# Mutating a nanobody against glutaredoxin 2

The starting design is a nanobody modelled against glutaredoxin 2 from Caballeronia, lying across a target strand and a neighbouring helix. The structures and binding changes described here are all computed predictions, not experimental observations.

Target sequence: MTEEGAPFVLYGRAWCHLCEDMRAELEPIAKRFGVGIQWIDIDEDPLLDARYNERVPVLMLDGIELCHYRLDRDAVHAALRQRRP

Starting nanobody: EVQLVESGGGLVQAGESLRLSCAASGSTSNIAEMGWYRQPPGKQREGVAAILGGDVELYAESVKGRFAISKANAKNTVYLQMNSLRPEDTAVYYCKVYVNNKTYWGQGTQVTVSS

Folding the sequences together gives this model.
Amino acid sequence: MTEEGAPFVLYGRAWCHLCEDMRAELEPIAKRFGVGIQWIDIDEDPLLDARYNERVPVLMLDGIELCHYRLDRDAVHAALRQRRP
Amino acid sequence: EVQLVESGGGLVQAGESLRLSCAASGSTSNIAEMGWYRQPPGKQREGVAAILGGDVELYAESVKGRFAISKANAKNTVYLQMNSLRPEDTAVYYCKVYVNNKTYWGQGTQVTVSS
């Protein structure tokens, strides 16, 4: 496997200011640490919509929720530092 | 690129069980979602069950308590255990994998439940 990993998962919706804001804040941090972000639009999957509905944006790293609504920069950095195989 | 291999479908009687499996191979680092959708005859495709990062399990209301999703970590394989099958569970079942910001679908496997 030669592709770069994308361990962040960001659940959001189209036309969501908070989702766009969180994504914009996360991208430079993710770039500095050399990791990618997976974006998932919950409106395209009824199972996800039922789970995350009014909670978006929700940020996960390695399957663990770090924050929702607004980016928690300290939580993100702490999680990235602990993320060593 | 990701390749999906589905198996496990068939014809069964109401009340019986089947287990579906779907193995993902290729560029599968950091799979965000593995799951199952189905398309009943003459109807739109609908979500059945999904397993997310952190092993969060999601189920459609119509299958809760009867179906169980699971995965084998080392094999990038997702399973759907379908118990207490009903004729309305008849459908083509599709594996879905979301990885690298792309959705991949299996070819589908027929499940037919007769009364």

Numbering runs sequentially along each chain, and mutations are always in the binder. In CDR3, Tyr98, Asn100 and Asn101 hydrogen-bond to the target strand from Ile37 to Trp39, which Asn30 of CDR1 also reaches. Leu52 and Leu58 of CDR2 rest on the target helix carrying Leu47, Leu48, Arg51 and Tyr52. Target Asp45 forms a salt bridge with binder Lys96 and a hydrogen bond with framework Tyr37, and lies near binder Glu33.

Each mutant is made from, and compared with, the parent sequence: the best design so far.

## Glycine 53 to asparagine, tyrosine 98 to asparagine

Q: Gly53 grazes target Gly63, while Tyr98 hydrogen-bonds to the backbone of target Trp39 and packs against Ile40. What do asparagines do here?

A: The mutant is a poorer predicted binder and is dropped. Asn53 settles against target Gly63, but Asn98 only brushes Gln38 and Ile40. The new contact may not make up for those lost, though either mutation could be responsible.

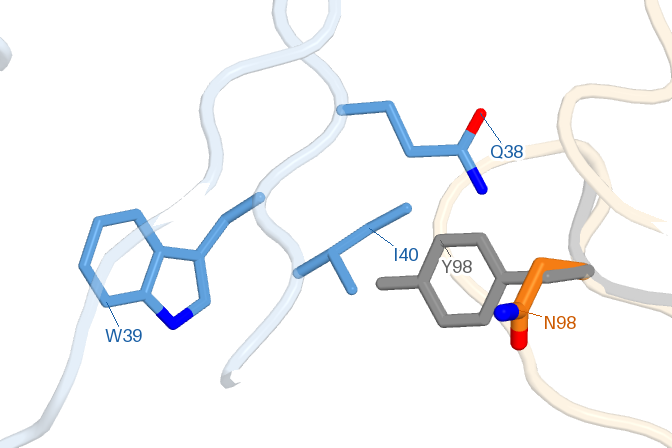
Tyrosine 98 to asparagine beside target Gln38, Trp39 and Ile40, with the old side chain gray, the new one orange and the target blue. These views use one predicted model apiece and draw its polar contacts as dashes; the text counts only contacts that most of the models share.

## Asparagine 30 to glycine, glutamate 33 to leucine

Q: Asn30 lies against target Ala6 and Pro7 and hydrogen-bonds to Ala6 and Gln38; Glu33 sits near target Asp45. How does this pair fare?

A: It gives a far better predicted binder, which becomes the parent sequence. Gly30 keeps just its backbone bond to target Gln38. Leu33 packs against target Leu48, and binder Tyr37 now also leans on target Asp45 and Leu47. Trading repulsion between two acids for a hydrophobic contact probably helps, although the glycine may contribute.

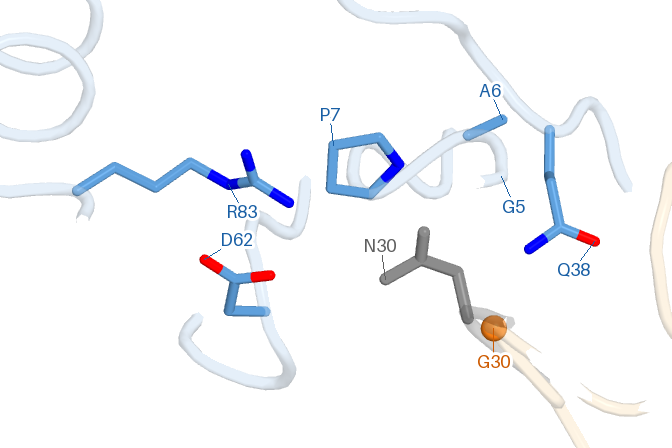
Asparagine 30 to glycine, with target Ala6, Pro7 and Gln38.

## Glycine 53 to glutamate, lysine 96 to tryptophan, tyrosine 98 to phenylalanine

Q: Gly53 skims target Gly63, Lys96 pairs with target Asp45, and Tyr98 contacts target Trp39 and Ile40. What happens when all three change?

A: The result is a much poorer predicted binder, with no reliable placement on the target. Tryptophan cannot form the salt bridge, a plausible cause, but phenylalanine also lacks tyrosine's hydroxyl and glutamate adds a charge.

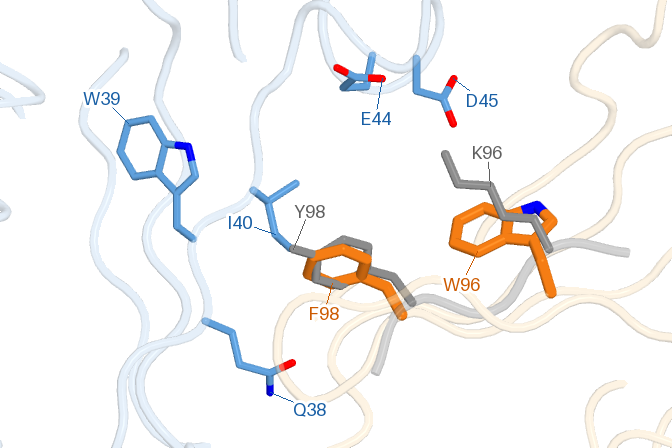
Tyrosine 98 to phenylalanine and lysine 96 to tryptophan, with target Trp39, Ile40 and Asp45.

## Serine 27 to phenylalanine, alanine 50 to glycine

Q: Ser27 has no lasting target contact, and Ala50 only grazes target Leu47. Do these positions matter?

A: This mutant is a far poorer predicted binder. Both positions touch the target as little as before. Binder Tyr37 gains contact with target Pro46, while binder Leu33 loses target Leu48. The contacts explain little; the mutations may disturb how the nanobody supports its loops.

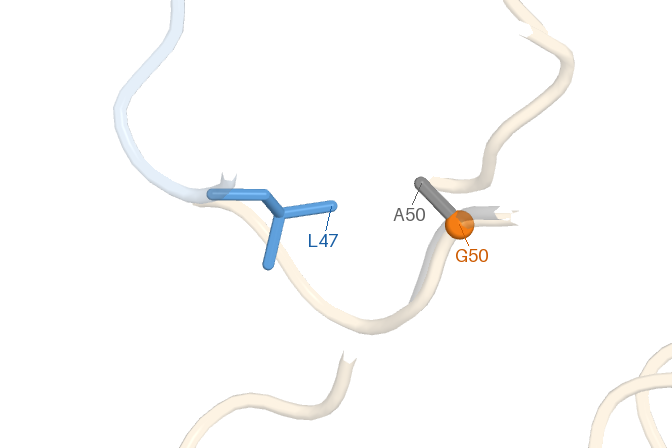
Alanine 50 to glycine beside target Leu47.

## Alanine 32 to glycine, valine 56 to alanine, tyrosine 98 to glycine

Q: Ala32 rests on target Val9, Val56 brushes target Arg51, and Tyr98 meets target Trp39 and Ile40. What does shrinking them do?

A: It makes a much poorer predicted binder, whose position on the target is uncertain. Lost packing and the flexibility that glycine brings could both contribute.

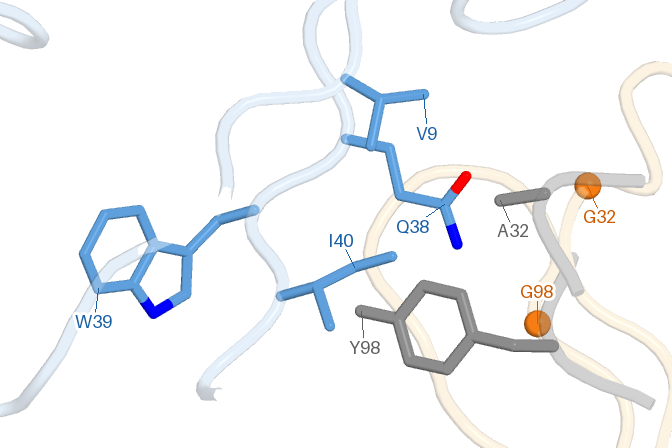
Tyrosine 98 to glycine and alanine 32 to glycine, with target Val9, Trp39 and Ile40.

## Lysine 96 to glutamate, tyrosine 98 to methionine, valine 99 to histidine

Q: Lys96 bridges to target Asp45, Tyr98 engages target Trp39 and Ile40, and Val99 skims target Gln38. How does this CDR3 compare?

A: The mutant is a far poorer predicted binder. Glu96 puts a negative charge beside target Asp45, and binder Tyr37 stops packing against Asp45 and Leu47. Met98 retains only target Ile40, and His99 stays marginal. Turning attraction into repulsion is the likeliest cause.

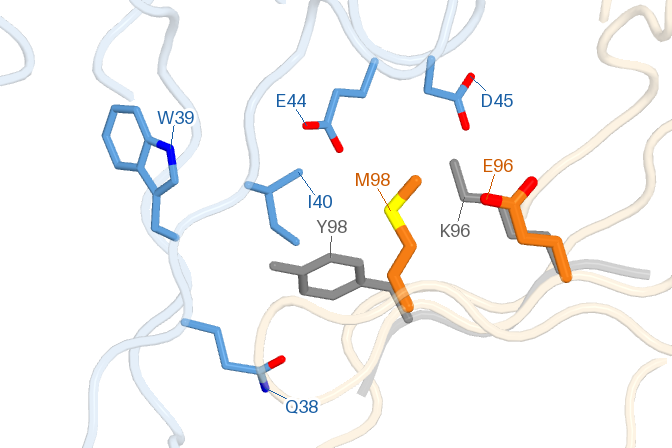
Tyrosine 98 to methionine and lysine 96 to glutamate, with target Ile40 and Asp45.

## Leucine 52 to tryptophan, asparagine 100 to glutamine

Q: Leu52 sits against target Leu48 and Tyr52, and the backbone of Asn100 bonds to target Gln38. What do larger side chains do?

A: A much poorer predicted binder results, and the nanobody shifts. Trp52 contacts target Ile40, Asp45 and Leu48, while Gln100 has no steady partner. Binder Gly30 and Tyr98 lose their hydrogen bonds to the target strand. The bulky ring may push the binder out of alignment.

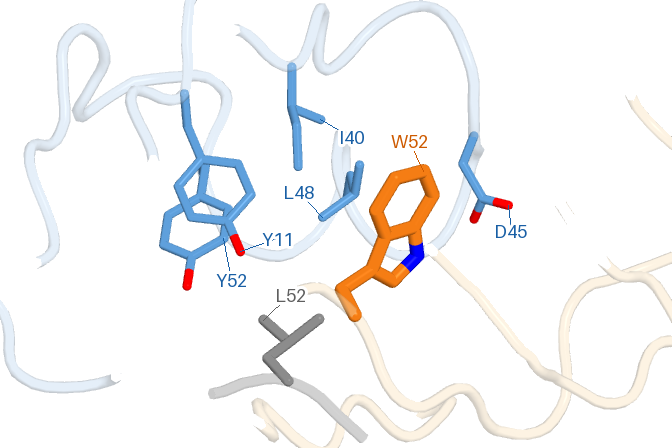
Leucine 52 to tryptophan, with target Ile40, Asp45, Leu48 and Tyr52.

## Glycine 54 to arginine, leucine 58 to phenylalanine

Q: Gly54 brushes target Gly63, and Leu58 covers target Leu47, Leu48 and Arg51. What is the effect on predicted binding?

A: The mutant is a far poorer predicted binder. Arg54 packs against target Gly63 and bonds to it backbone to backbone, Phe58 exchanges target Leu47 for Tyr52, and binder Ala32 and Leu52 both reach target Tyr11. These gains do not explain the decline, though losing Leu47 might matter.

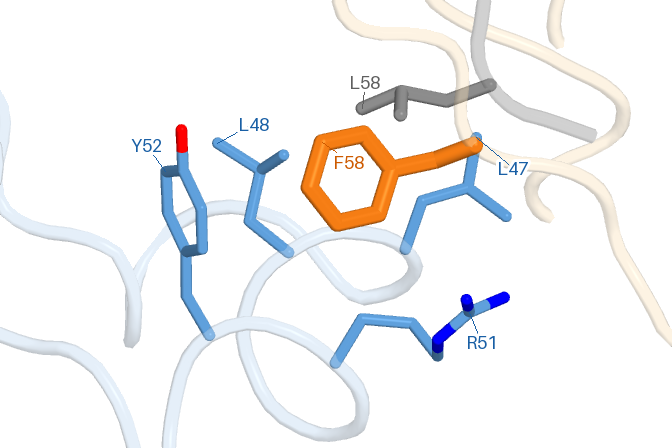
Leucine 58 to phenylalanine, with target Leu47, Leu48, Arg51 and Tyr52.

## Serine 29 to threonine, leucine 33 to valine, leucine 52 to lysine

Q: Ser29 grazes target Glu4, both leucines touch target Leu48, and Leu52 also meets target Tyr52. How does the mutant do?

A: It is a much poorer predicted binder, and no dependable arrangement emerges. Valine shortens one hydrophobic side chain and lysine puts a charge in place of another, which together may undo the packing around target Leu48.

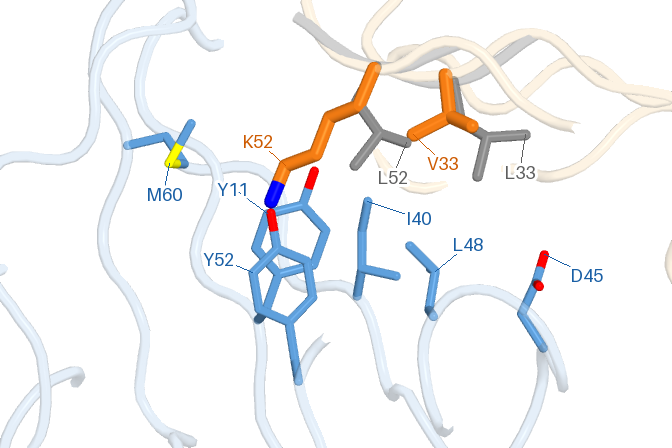
Leucine 52 to lysine and leucine 33 to valine, laid onto the parent sequence's pose beside target Leu48 and Tyr52.

## Tyrosine 98 to asparagine, asparagine 100 to glycine, lysine 102 to arginine

Q: Tyr98 contacts target Trp39 and Ile40, Asn100 bonds to target Gln38, and Lys102 has no regular partner. What changes?

A: The mutant is about as good a predicted binder, and the parent sequence stays. Asn98 only brushes the target and Arg102 remains free. Gly100 keeps the bond to target Gln38, which uses the binder's backbone. The tyrosine's contacts appear dispensable in this setting.

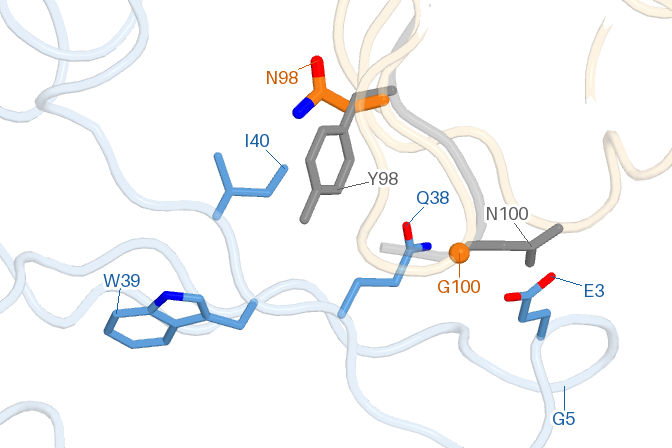
Tyrosine 98 to asparagine and asparagine 100 to glycine, with target Gln38, Trp39 and Ile40.

## Glycine 53 to methionine, valine 56 to leucine, tyrosine 98 to asparagine

Q: Gly53 and Val56 lightly touch target Gly63 and Arg51 respectively, and Tyr98 holds target Trp39 and Ile40. How does this combination compare?

A: This is a better predicted binder, and all three mutations enter the parent sequence. Met53 spreads over target Val9, Asp62 and Gly63, and Leu56 packs against target Arg51. Asn98 again makes little contact, so the gain probably comes from the longer hydrophobic side chains filling space along CDR2.

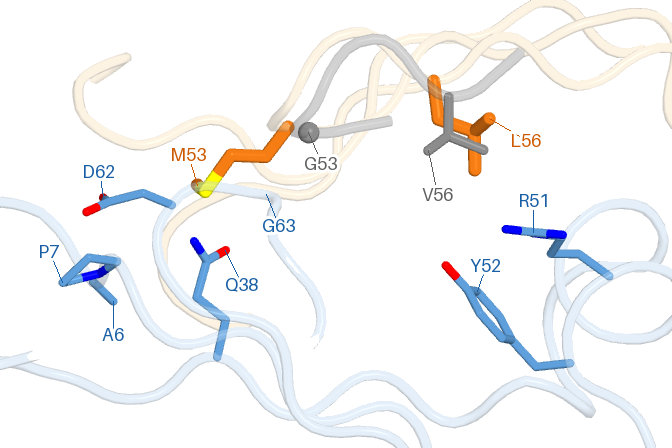
Glycine 53 to methionine and valine 56 to leucine, with target Arg51, Asp62 and Gly63.

## Alanine 32 to serine, leucine 52 to glutamine, valine 99 to threonine

Q: Ala32 meets target Val9, Leu52 lies on target Leu48 and Tyr52, and Val99 skims target Gln38. What do polar replacements do?

A: They yield a far poorer predicted binder. Ser32 hydrogen-bonds to target Gln38 and Gln52 to target Tyr11 and Tyr52, while Thr99 stays peripheral. Their packing against target Val9 and Leu48 disappears, as does binder Asn100's bond to Gln38. Polar groups must shed water to bind, so the new bonds may not repay these losses.

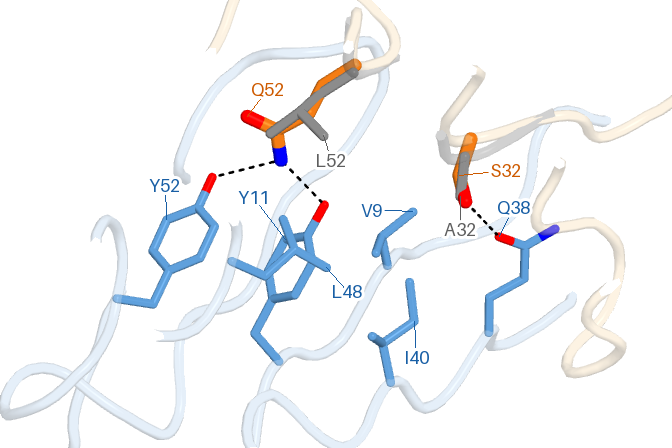
Leucine 52 to glutamine and alanine 32 to serine, with target Val9, Tyr11, Gln38, Leu48 and Tyr52.

## Serine 29 to valine, leucine 58 to tyrosine

Q: Ser29 now grazes target Gly5, and Leu58 rests on target Leu47 and Arg51. What follows from replacing them?

A: The mutant is a much poorer predicted binder. Val29 makes only glancing contacts. Tyr58 hydrogen-bonds to target Arg51 and Tyr52 but leaves Leu47, and binder Leu56 loses Arg51. As with phenylalanine, a ring here may fit the helix less well than leucine.

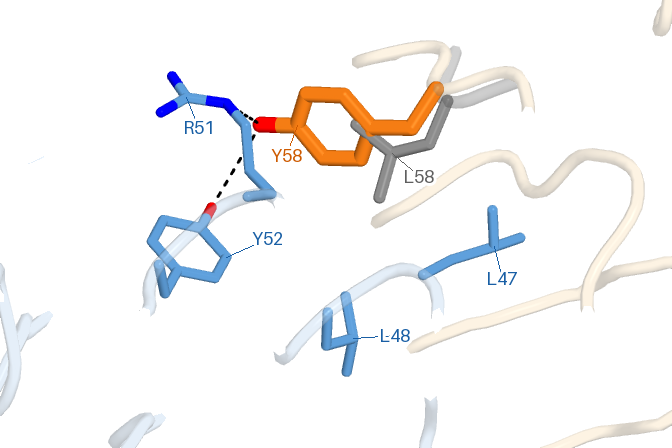
Leucine 58 to tyrosine, with target Leu47, Arg51 and Tyr52.

## Leucine 33 to glutamate, methionine 53 to glycine

Q: Leu33 touches target Leu48, and Met53 covers target Val9, Asp62 and Gly63. What happens when the starting residues return?

A: A far poorer predicted binder emerges. Glu33 again faces the like charge of target Asp45, and Gly53 hardly reaches target Gly63. This supports the value of the hydrophobic pair without separating their contributions.

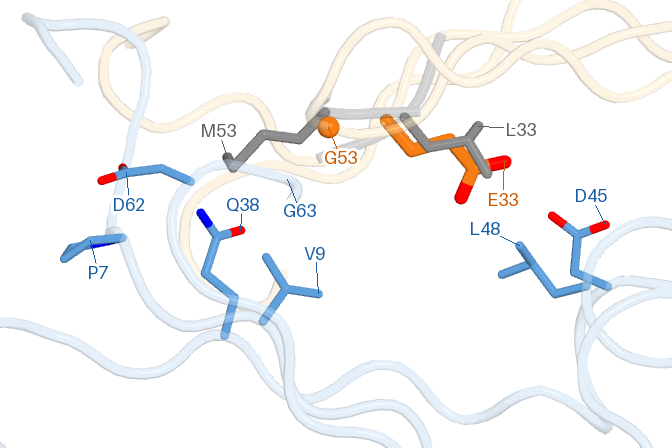
Methionine 53 to glycine and leucine 33 to glutamate, with target Val9, Asp45, Leu48 and Gly63.

## Serine 29 to tyrosine, alanine 32 to serine, methionine 53 to tyrosine

Q: Ser29 skims target Gly5, Ala32 and Met53 share target Val9, and Met53 also touches Asp62 and Gly63. How does this mutant fare?

A: It is a much poorer predicted binder. Tyr29 just brushes target Glu3, and Ser32 bonds to target Gln38. Tyr53 lies against target Pro7 and Asp62, hydrogen-bonding to the latter. Neither 32 nor 53 now covers target Val9, a likely cost, and binder Asn101 loses its bond to target Ile37.

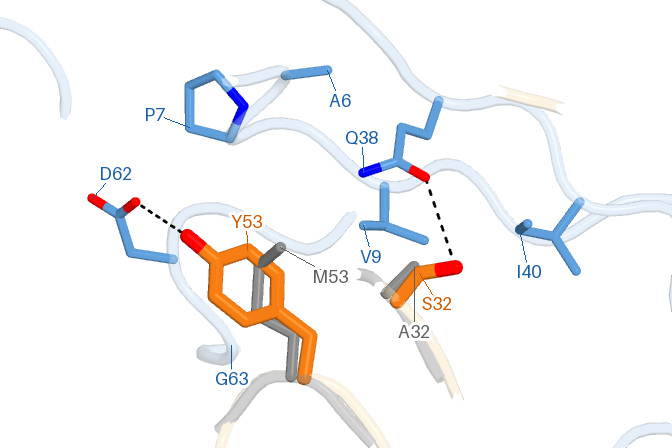
Methionine 53 to tyrosine and alanine 32 to serine, with target Pro7, Val9, Gln38 and Asp62.

## Valine 99 to leucine, asparagine 101 to phenylalanine

Q: Val99 grazes target Gln38, and Asn101 hydrogen-bonds to the backbone of target Ile37 and Trp39. What do these replacements do?

A: The mutant is a poorer predicted binder. Leu99 remains marginal, while Phe101 packs against target Ile37 and Trp39 without the hydrogen bonds. An exposed strand edge probably prefers an amide that can pair with its backbone.

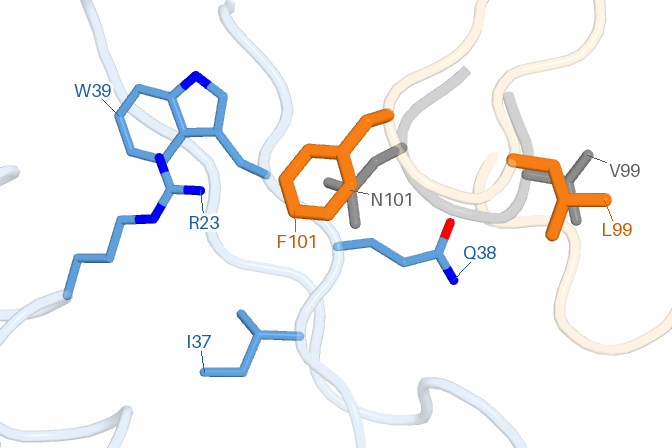
Asparagine 101 to phenylalanine and valine 99 to leucine, with target Ile37, Gln38 and Trp39.

## What this target wants from a binder

The best design carries Gly30, Leu33, Met53, Leu56 and Asn98. It is a far better predicted binder than the start, with a confidently modelled interface.

Final nanobody: EVQLVESGGGLVQAGESLRLSCAASGSTSGIALMGWYRQPPGKQREGVAAILMGDLELYAESVKGRFAISKANAKNTVYLQMNSLRPEDTAVYYCKVNVNNKTYWGQGTQVTVSS

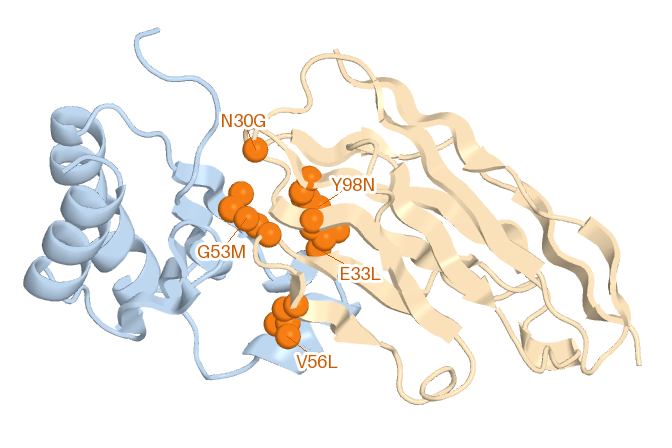
The final complex, with the target pale blue, the binder pale orange and side chains that differ from the start as orange spheres.

Because mutations come in groups, preferences at single positions are inferences. The predictions favor non-aromatic hydrophobic side chains across much of the interface: binder Leu33 and Leu52 on target Leu48, Leu56 and Leu58 along the target helix at Arg51 and Leu47, and Ala32 and Met53 on target Val9.

At target Asp45, they favor a positive charge at binder position 96, with framework Tyr37 alongside. Along the target strand, they favor backbone hydrogen bonds from binder positions 30 and 100 to Gln38, and an asparagine at 101 for Ile37 and Trp39. Binder position 98 can do without its ring.

The predictions argue against acids at binder positions 33 and 96, aromatic rings at 52, 53 and 58, and polar side chains at 32 and 52, even where these add hydrogen bonds.